# Tuning a minibinder against a class I SAM-dependent methyltransferase

The target was a class I SAM-dependent methyltransferase from Alphaproteobacteria, possibly a single domain of the full protein.

Target sequence: MADWQRQVWDDITALEGVLPPEGGSVLVIGGGLPAEFSDDVHVAWRAWGAPMGDEAGFDRIVVLAGGDAIVDFALMLTQMWRLLRPDGLLVVVAARPSPFGMRRSVWWRGWPLTAWKRWLRAANWLIADTYTVGFCARWARLVPWGGPVRVIVAQKRVGGTKVLAHQNGRVVAKPVGIPV

Starting binder: MDKEELRKLLKEAKEIAKKFKDEEVKKQLLEILEEYEKHVNEPEEREEAYDFVMEVVAYAKENA

The two are predicted to dock like this:
Amino acid sequence: MADWQRQVWDDITALEGVLPPEGGSVLVIGGGLPAEFSDDVHVAWRAWGAPMGDEAGFDRIVVLAGGDAIVDFALMLTQMWRLLRPDGLLVVVAARPSPFGMRRSVWWRGWPLTAWKRWLRAANWLIADTYTVGFCARWARLVPWGGPVRVIVAQKRVGGTKVLAHQNGRVVAKPVGIPV
Amino acid sequence: MDKEELRKLLKEAKEIAKKFKDEEVKKQLLEILEEYEKHVNEPEEREEAYDFVMEVVAYAKENA
Repeated sequence: MADWQRQVWDDITALEGVLPPEGGSVLVIGGGLPAEFSDDVHVAWRAWGAPMGDEAGFDRIVVLAGGDAIVDFALMLTQMWRLLRPDGLLVVVAARPSPFGMRRSVWWRGWPLTAWKRWLRAANWLIADTYTVGFCARWARLVPWGGPVRVIVAQKRVGGTKVLAHQNGRVVAKPVGIPV
Repeated sequence: MDKEELRKLLKEAKEIAKKFKDEEVKKQLLEILEEYEKHVNEPEEREEAYDFVMEVVAYAKENA
């Protein structure tokens, strides 16, 4: 059981530019994965639904949608927007839906990509890239999430002008040629 | 994946889901299937939707 969760986290750590820089700060919301960061990274941990506190200006906010039931994504995404520094990244880690995981807390957090896109857009997030990790049909029966894990990377939408000097914002160009 | 074929599969999966006894499971299955159905015109979602439909069918066979 822990082995698949570790592998998923390892896959996420291999994504270029996704984790906080050395000496940076991260807000982790939720659970269900063994998230680990460098010793010099400041980490604030929050359960899903817990008060966000007064700390702000995080370099990354990592949402781990594997654990307790998640409600009111729109409100939470709006609150996260305020806590992230302008050039920071939001990283949403969530399984796609699967009936095999339905009686587990992960099932309540497994939502179609279109739902996540709709929620993120409504809360003024720009989706920079998406990834699939842990991709294996065999995993559907072994993981509480019921299938491959989706990683969605988003930037703050600030006014109508893009910030041109982002060194941290460009995670690997997404595949070209996704059918229209 | 042909969007018309997927639309047909989603409709069939919804009929399967309506027969589930567990009301919480049934509600969640139908909610997810409706979301995929609303966005069947979006090609990037079709593979995920197809996989979900196949899993609904497999789940129903194991719990029949």

The site combined a proline-rich stretch of the target (R96, P97, S98, P99, F100 and M102) with P112 and the adjoining helix, which carried T114, K117 and R118. It thus offered nonpolar surfaces bordered by positive charges. The 64-residue binder faced it with helices 2 and 3, and any residue numbered above 64 here belongs to the target.

None of these binders was made or assayed, so every structure and outcome is a computed prediction. Each round mutated the best design so far, called the template, and was compared with it.

## Round 1: Y36E

Y36E, in binder helix 2, scored below the template and was dropped. The tyrosine had rested against target P112, whereas the glutamate variant could not be placed reliably on the target. Aromatic rings pair well with proline, and a flexible, charged side chain was probably a poor substitute.

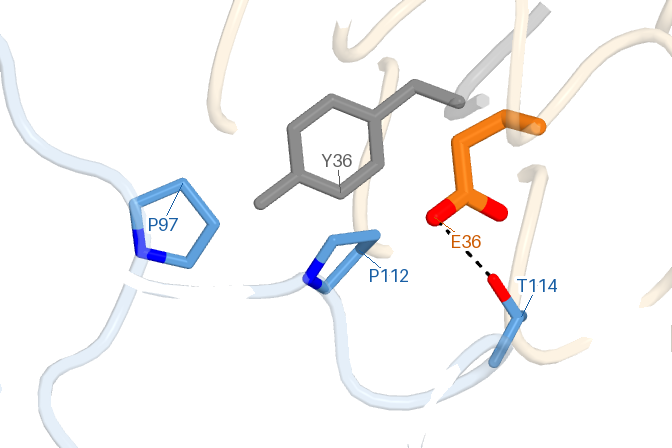
Y36E near target P97, P112 and T114, with the old side chain in gray, the new one in orange and target residues in blue. Throughout, dashed lines are the polar contacts of just the one model drawn; the discussion ignores those that don't recur across predictions.

## Round 2: E47N

With E47N in helix 3, the design scored about level with the template. The glutamate had made no consistent contact, while the asparagine lay against target W145. That added contact brought no clear benefit, and E47 stayed.

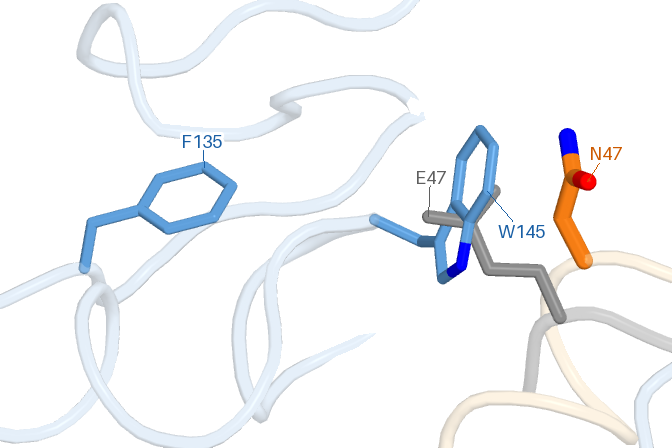
E47N with target F135 and W145.

## Round 3: P43I and Y59D

Two helix 3 mutations, P43I and Y59D, together scored below the template and were discarded. Binder P43 had no regular partner, but Y59 had covered target P99 and F100 and hydrogen-bonded to R103. No dependable binding arrangement emerged for the variant. Losing the aromatic ring seemed the likelier cause, although replacing the proline could also have altered the helix.

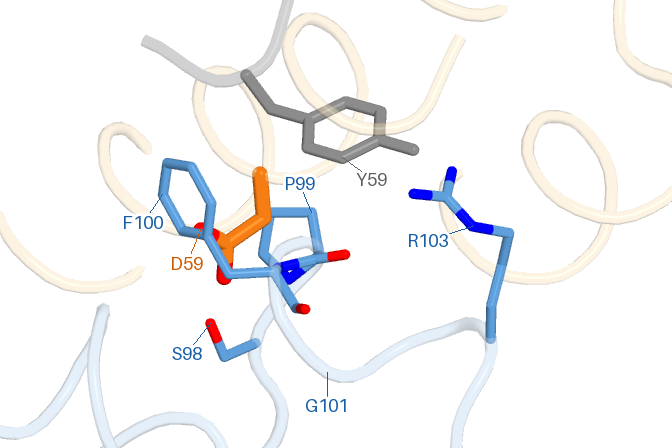
Y59D overlaid on the template's pose, near target P99, F100 and R103.

## Round 4: E24N and E62D

E24N in helix 2 and E62D in helix 3 left the score essentially unchanged, and neither was kept. Position 24 lacked a lasting contact in both versions, and either acid at 62 only grazed target F100. Elsewhere, binder E31 gained a salt bridge to R109 while I32 lost touch with P112, with no evident net effect.

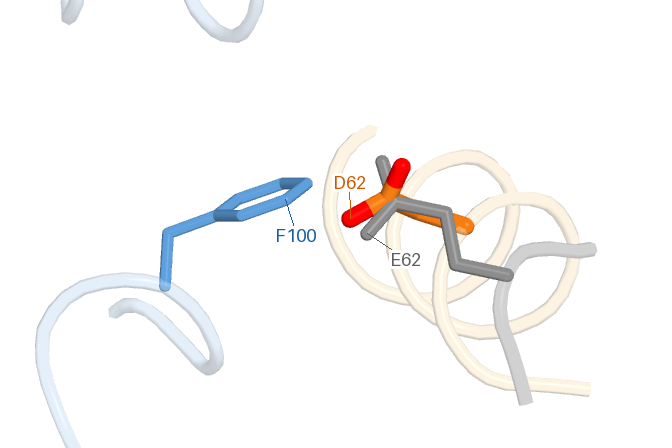
E62D beside target F100.

## Round 5: Q28F and E45D

The combination of Q28F in helix 2 and E45D in helix 3 scored far above the template and replaced it. Q28 had touched only target M102, but the phenylalanine spread across P97, S98, M102 and R109, plausibly because a broad ring suited that partly nonpolar surface. At 45, aspartate retained the contact with target T114 and added a hydrogen bond to it, plus a salt bridge to R118.

Neighboring contacts shifted too: binder E35 met target W111, for example, while F52 left P99. This round alone could not divide the credit between the mutations.

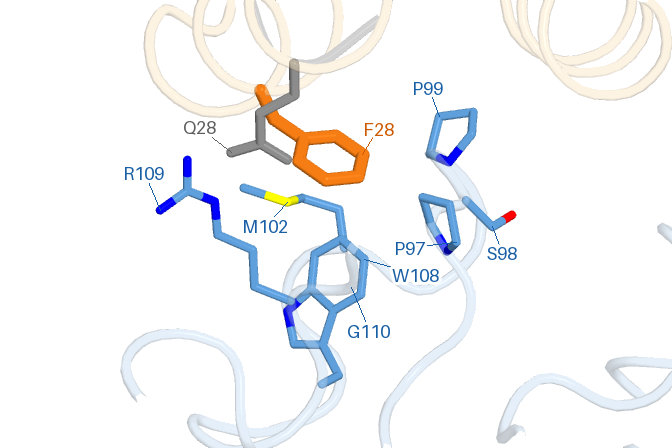
Q28F among target P97, S98, M102 and R109.

## Round 6: E48S and E55F

E48S and E55F, both in helix 3, scored far below the new template and were rejected. Binder E48 had hydrogen-bonded to the backbone of target L113 and T114 and to the T114 side chain. E55 had formed a salt bridge with R96 while lying against P99, V143 and W145.

The variant's position on the target was uncertain. Serine was probably too short to replace the bonds of E48, and phenylalanine could not form a salt bridge, so either change might have been responsible.

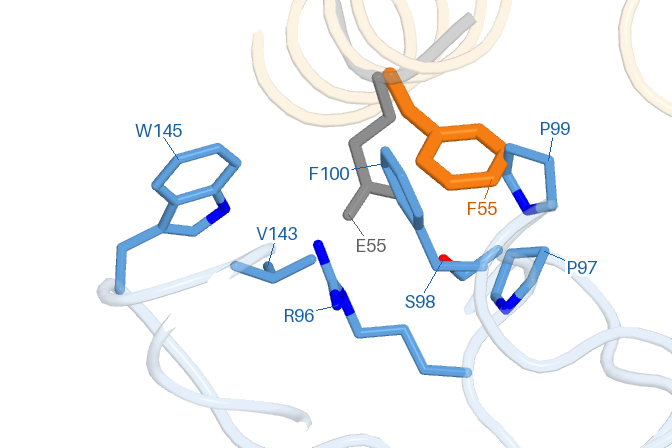
E55F superimposed on the template's pose, with target R96, P99, V143 and W145.

## Round 7: I32L and D45Y

Pairing I32L in helix 2 with D45Y in helix 3 put the score far below that of the template, which was retained. Binder I32 had fitted against target P97, W111 and P112, and D45 had bonded to T114 and R118. The mutant gave no convincing complex. Tyrosine removed a charge and added bulk, making it the more obvious suspect, but leucine's different branching could also have spoiled a close fit.

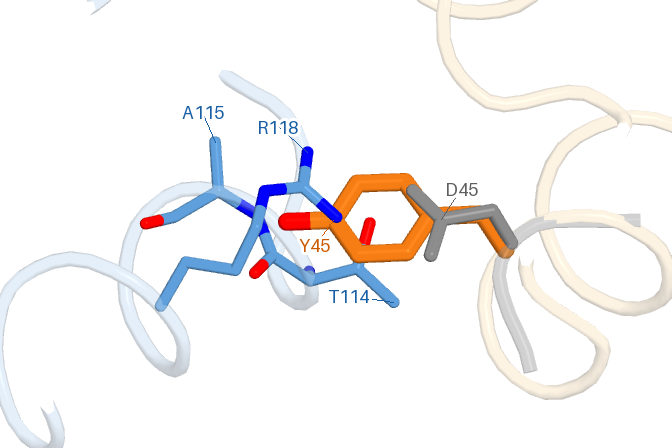
D45Y laid over the template's pose, beside target T114, A115 and R118.

## Round 8: E35T

The helix 2 mutation E35T scored below the template and was set aside. Glutamate had contacted target W111 and paired with the charge of R118, whereas threonine merely brushed P112. It was probably too short to bridge the gap. New interactions elsewhere, including a salt bridge from binder E24 to target R104, did not make up the difference.

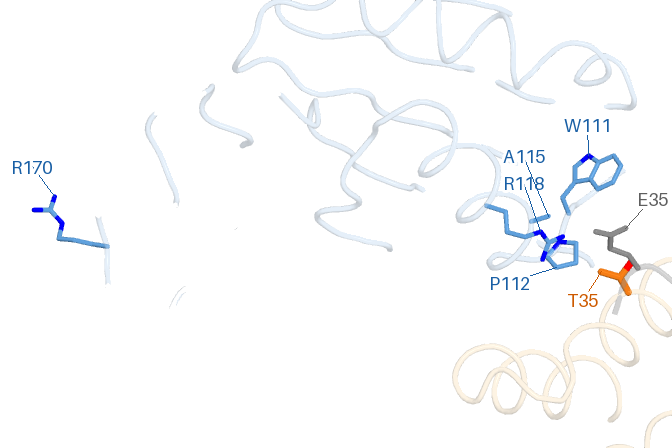
E35T near target W111, P112 and R118.

## Round 9: E35Y

At the same position, E35Y scored above the template and was carried forward. Tyrosine gave up the salt bridge and the W111 contact, but settled against target P112 and A115 and hydrogen-bonded to T114, R118 and the A115 backbone. Taken with the threonine result, this suggested that position 35 needed reach more than charge, with the ring supplying surface and the hydroxyl a polar tip.

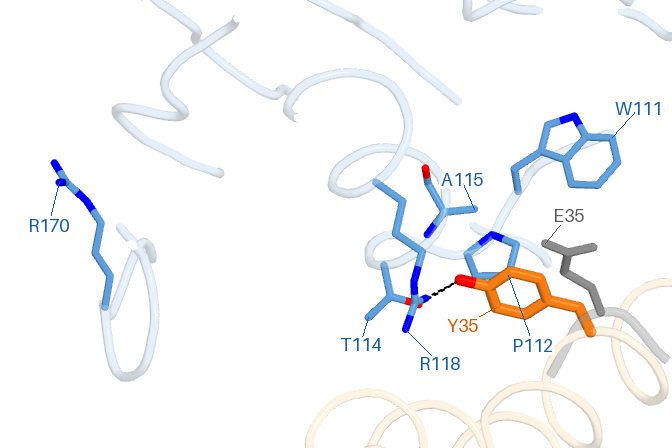
E35Y with target P112, T114, A115 and R118.

## Round 10: E48L and M54Q

A variant carrying E48L and M54Q in helix 3 scored far below the template and went no further. Binder E48 had engaged the backbone of target L113 and T114, while M54 had only skimmed W145. The variant had no well-defined placement. Leucine's side chain cannot hydrogen-bond, which pointed to position 48, though M54Q could not be cleared.

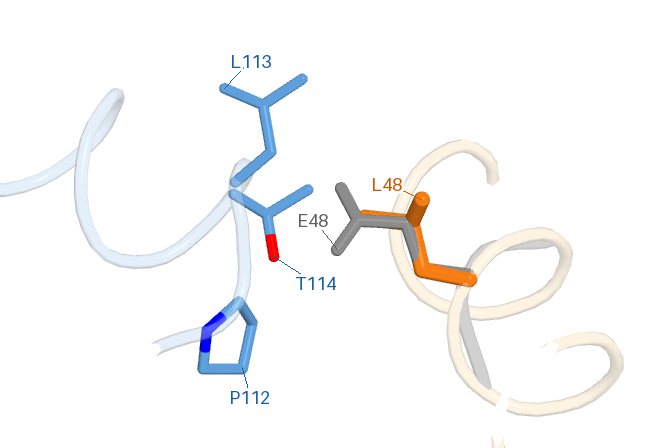
E48L overlaid on the template's pose, with target P112, L113 and T114.

## Round 11: H39N

H39N, in helix 2, scored roughly on a par with the template, so histidine remained. It had leaned against target R118, and asparagine hydrogen-bonded to that residue instead. Binder E42 gained a salt bridge to R118, but E48 lost its bond to the T114 backbone. These gains and losses may have cancelled.

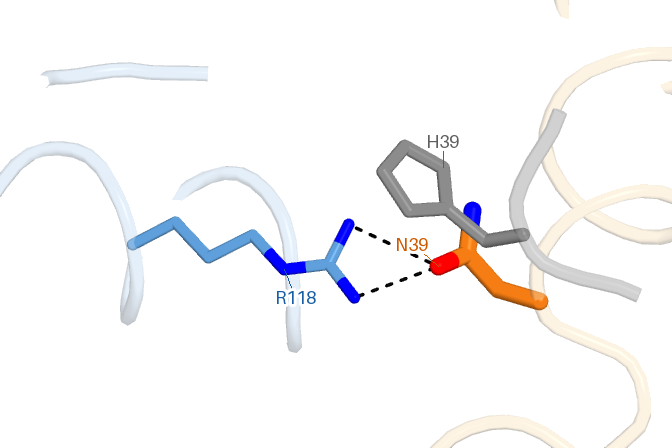
H39N beside target R118.

## Round 12: E48K

On its own, E48K in helix 3 scored far below the template and was not adopted. Glutamate had bonded to the backbone of target L113 and T114, and with lysine no trustworthy complex was predicted. Backbone NH groups at the start of a helix commonly welcome a carboxylate. Lysine could not accept their hydrogen bonds and may also have been repelled by nearby K117. Loss of that carboxylate would fit the serine and leucine variants as well.

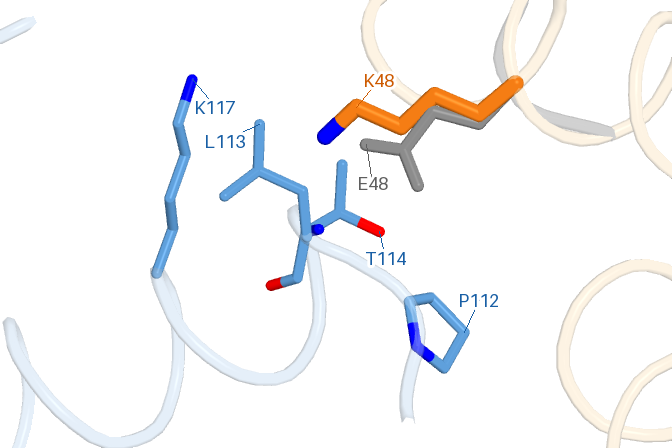
E48K placed on the template's pose, near target L113, T114 and K117.

## Round 13: D45E

Restoring the original helix 3 residue through D45E scored below the template, so aspartate stayed. Both acids hydrogen-bonded to target T114 and formed a salt bridge with R118, so their own contacts did not explain the result. The longer chain may have displaced its neighbors, since binder E48 lost its bond to the T114 backbone and picked up P112 and R150. The reversal suggested that E45D had contributed in round 5.

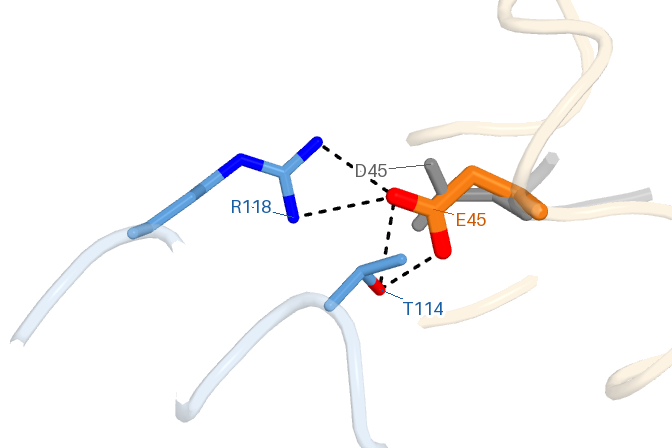
D45E with target T114 and R118.

## Round 14: E55D and E62A

Together, E55D and E62A in helix 3 scored above the template, and both were kept. Aspartate at 55 no longer reached target P99 or V143, but preserved the salt bridge to R96 and the hydrogen bonds to S98 and W145. Alanine at 62 retained only a faint contact with F100, which glutamate had lain against.

Meanwhile, target W145 gained a hydrogen bond with the backbone of binder D51 and a contact with A58. Shorter side chains may have let the helix sit closer, but neither mutation was tried alone.

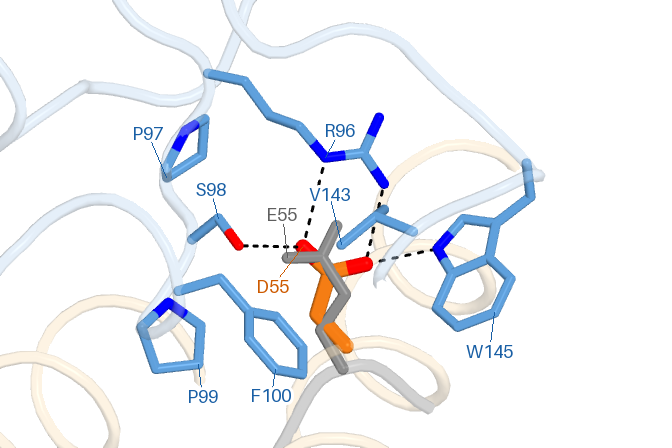
E55D among target R96, S98, P99 and W145.

## Round 15: L29I

L29I, in helix 2, scored much the same as the template and was not retained. Both side chains rested on target P99, so this contact appeared to tolerate either hydrophobic shape.

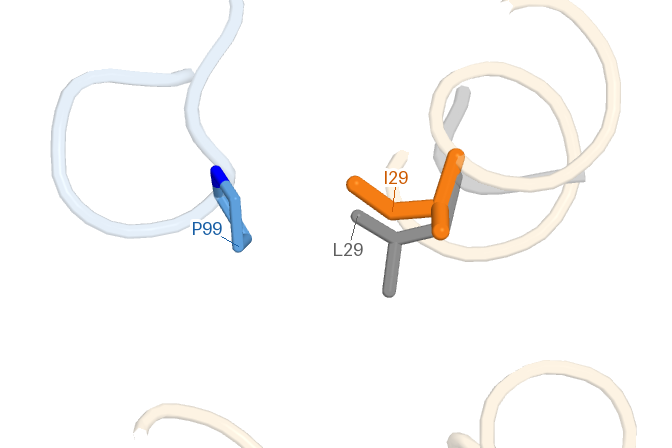
L29I beside target P99.

## The resulting design

The best design came from round 14 and carried Q28F, E35Y, E45D, E55D and E62A. It scored far above the starting binder, and its interface was predicted with confidence.

Final binder: MDKEELRKLLKEAKEIAKKFKDEEVKKFLLEILEYYEKHVNEPEDREEAYDFVMDVVAYAKANA

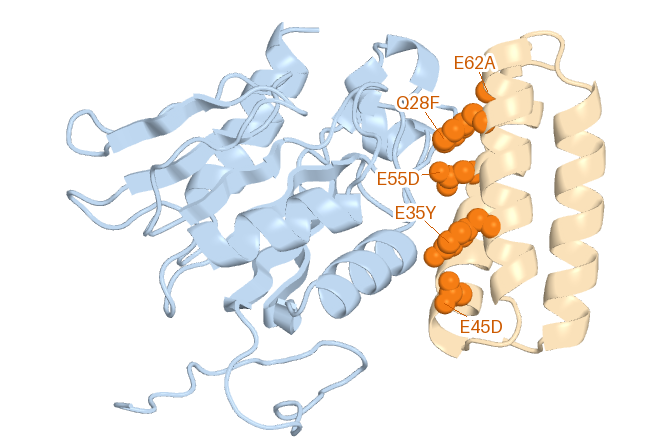
The whole final complex, with the target in pale blue, the binder in pale orange and side chains that differ from the start as orange spheres.

## What this target wants from a binder

The predictions favored aromatic and other nonpolar side chains over the target's prolines. Binder F28, I32 and F52 covered P97, while L29 and Y59 met P99, and I32, Y35 and Y36 met P112. Position 35 did best with tyrosine, which could both pack and hydrogen-bond, and position 29 accepted leucine or isoleucine.

Around these contacts, the models favored acids of the appropriate length: glutamate at 48 for the backbone of target L113 and T114, and aspartate at 45 for T114 and R118. Aspartate at 55, facing R96, S98 and W145, was favored in combination with alanine at 62.

The predictions argued most clearly against lysine at 48, and also against glutamate at 36, threonine at 35 and lengthening the acid at 45. Paired mutations gave less certain warnings against neutral residues at 48, aromatics at 45 or 55, and aspartate at 59. An extra contact at the margin, as at 47, was not enough to improve predicted binding.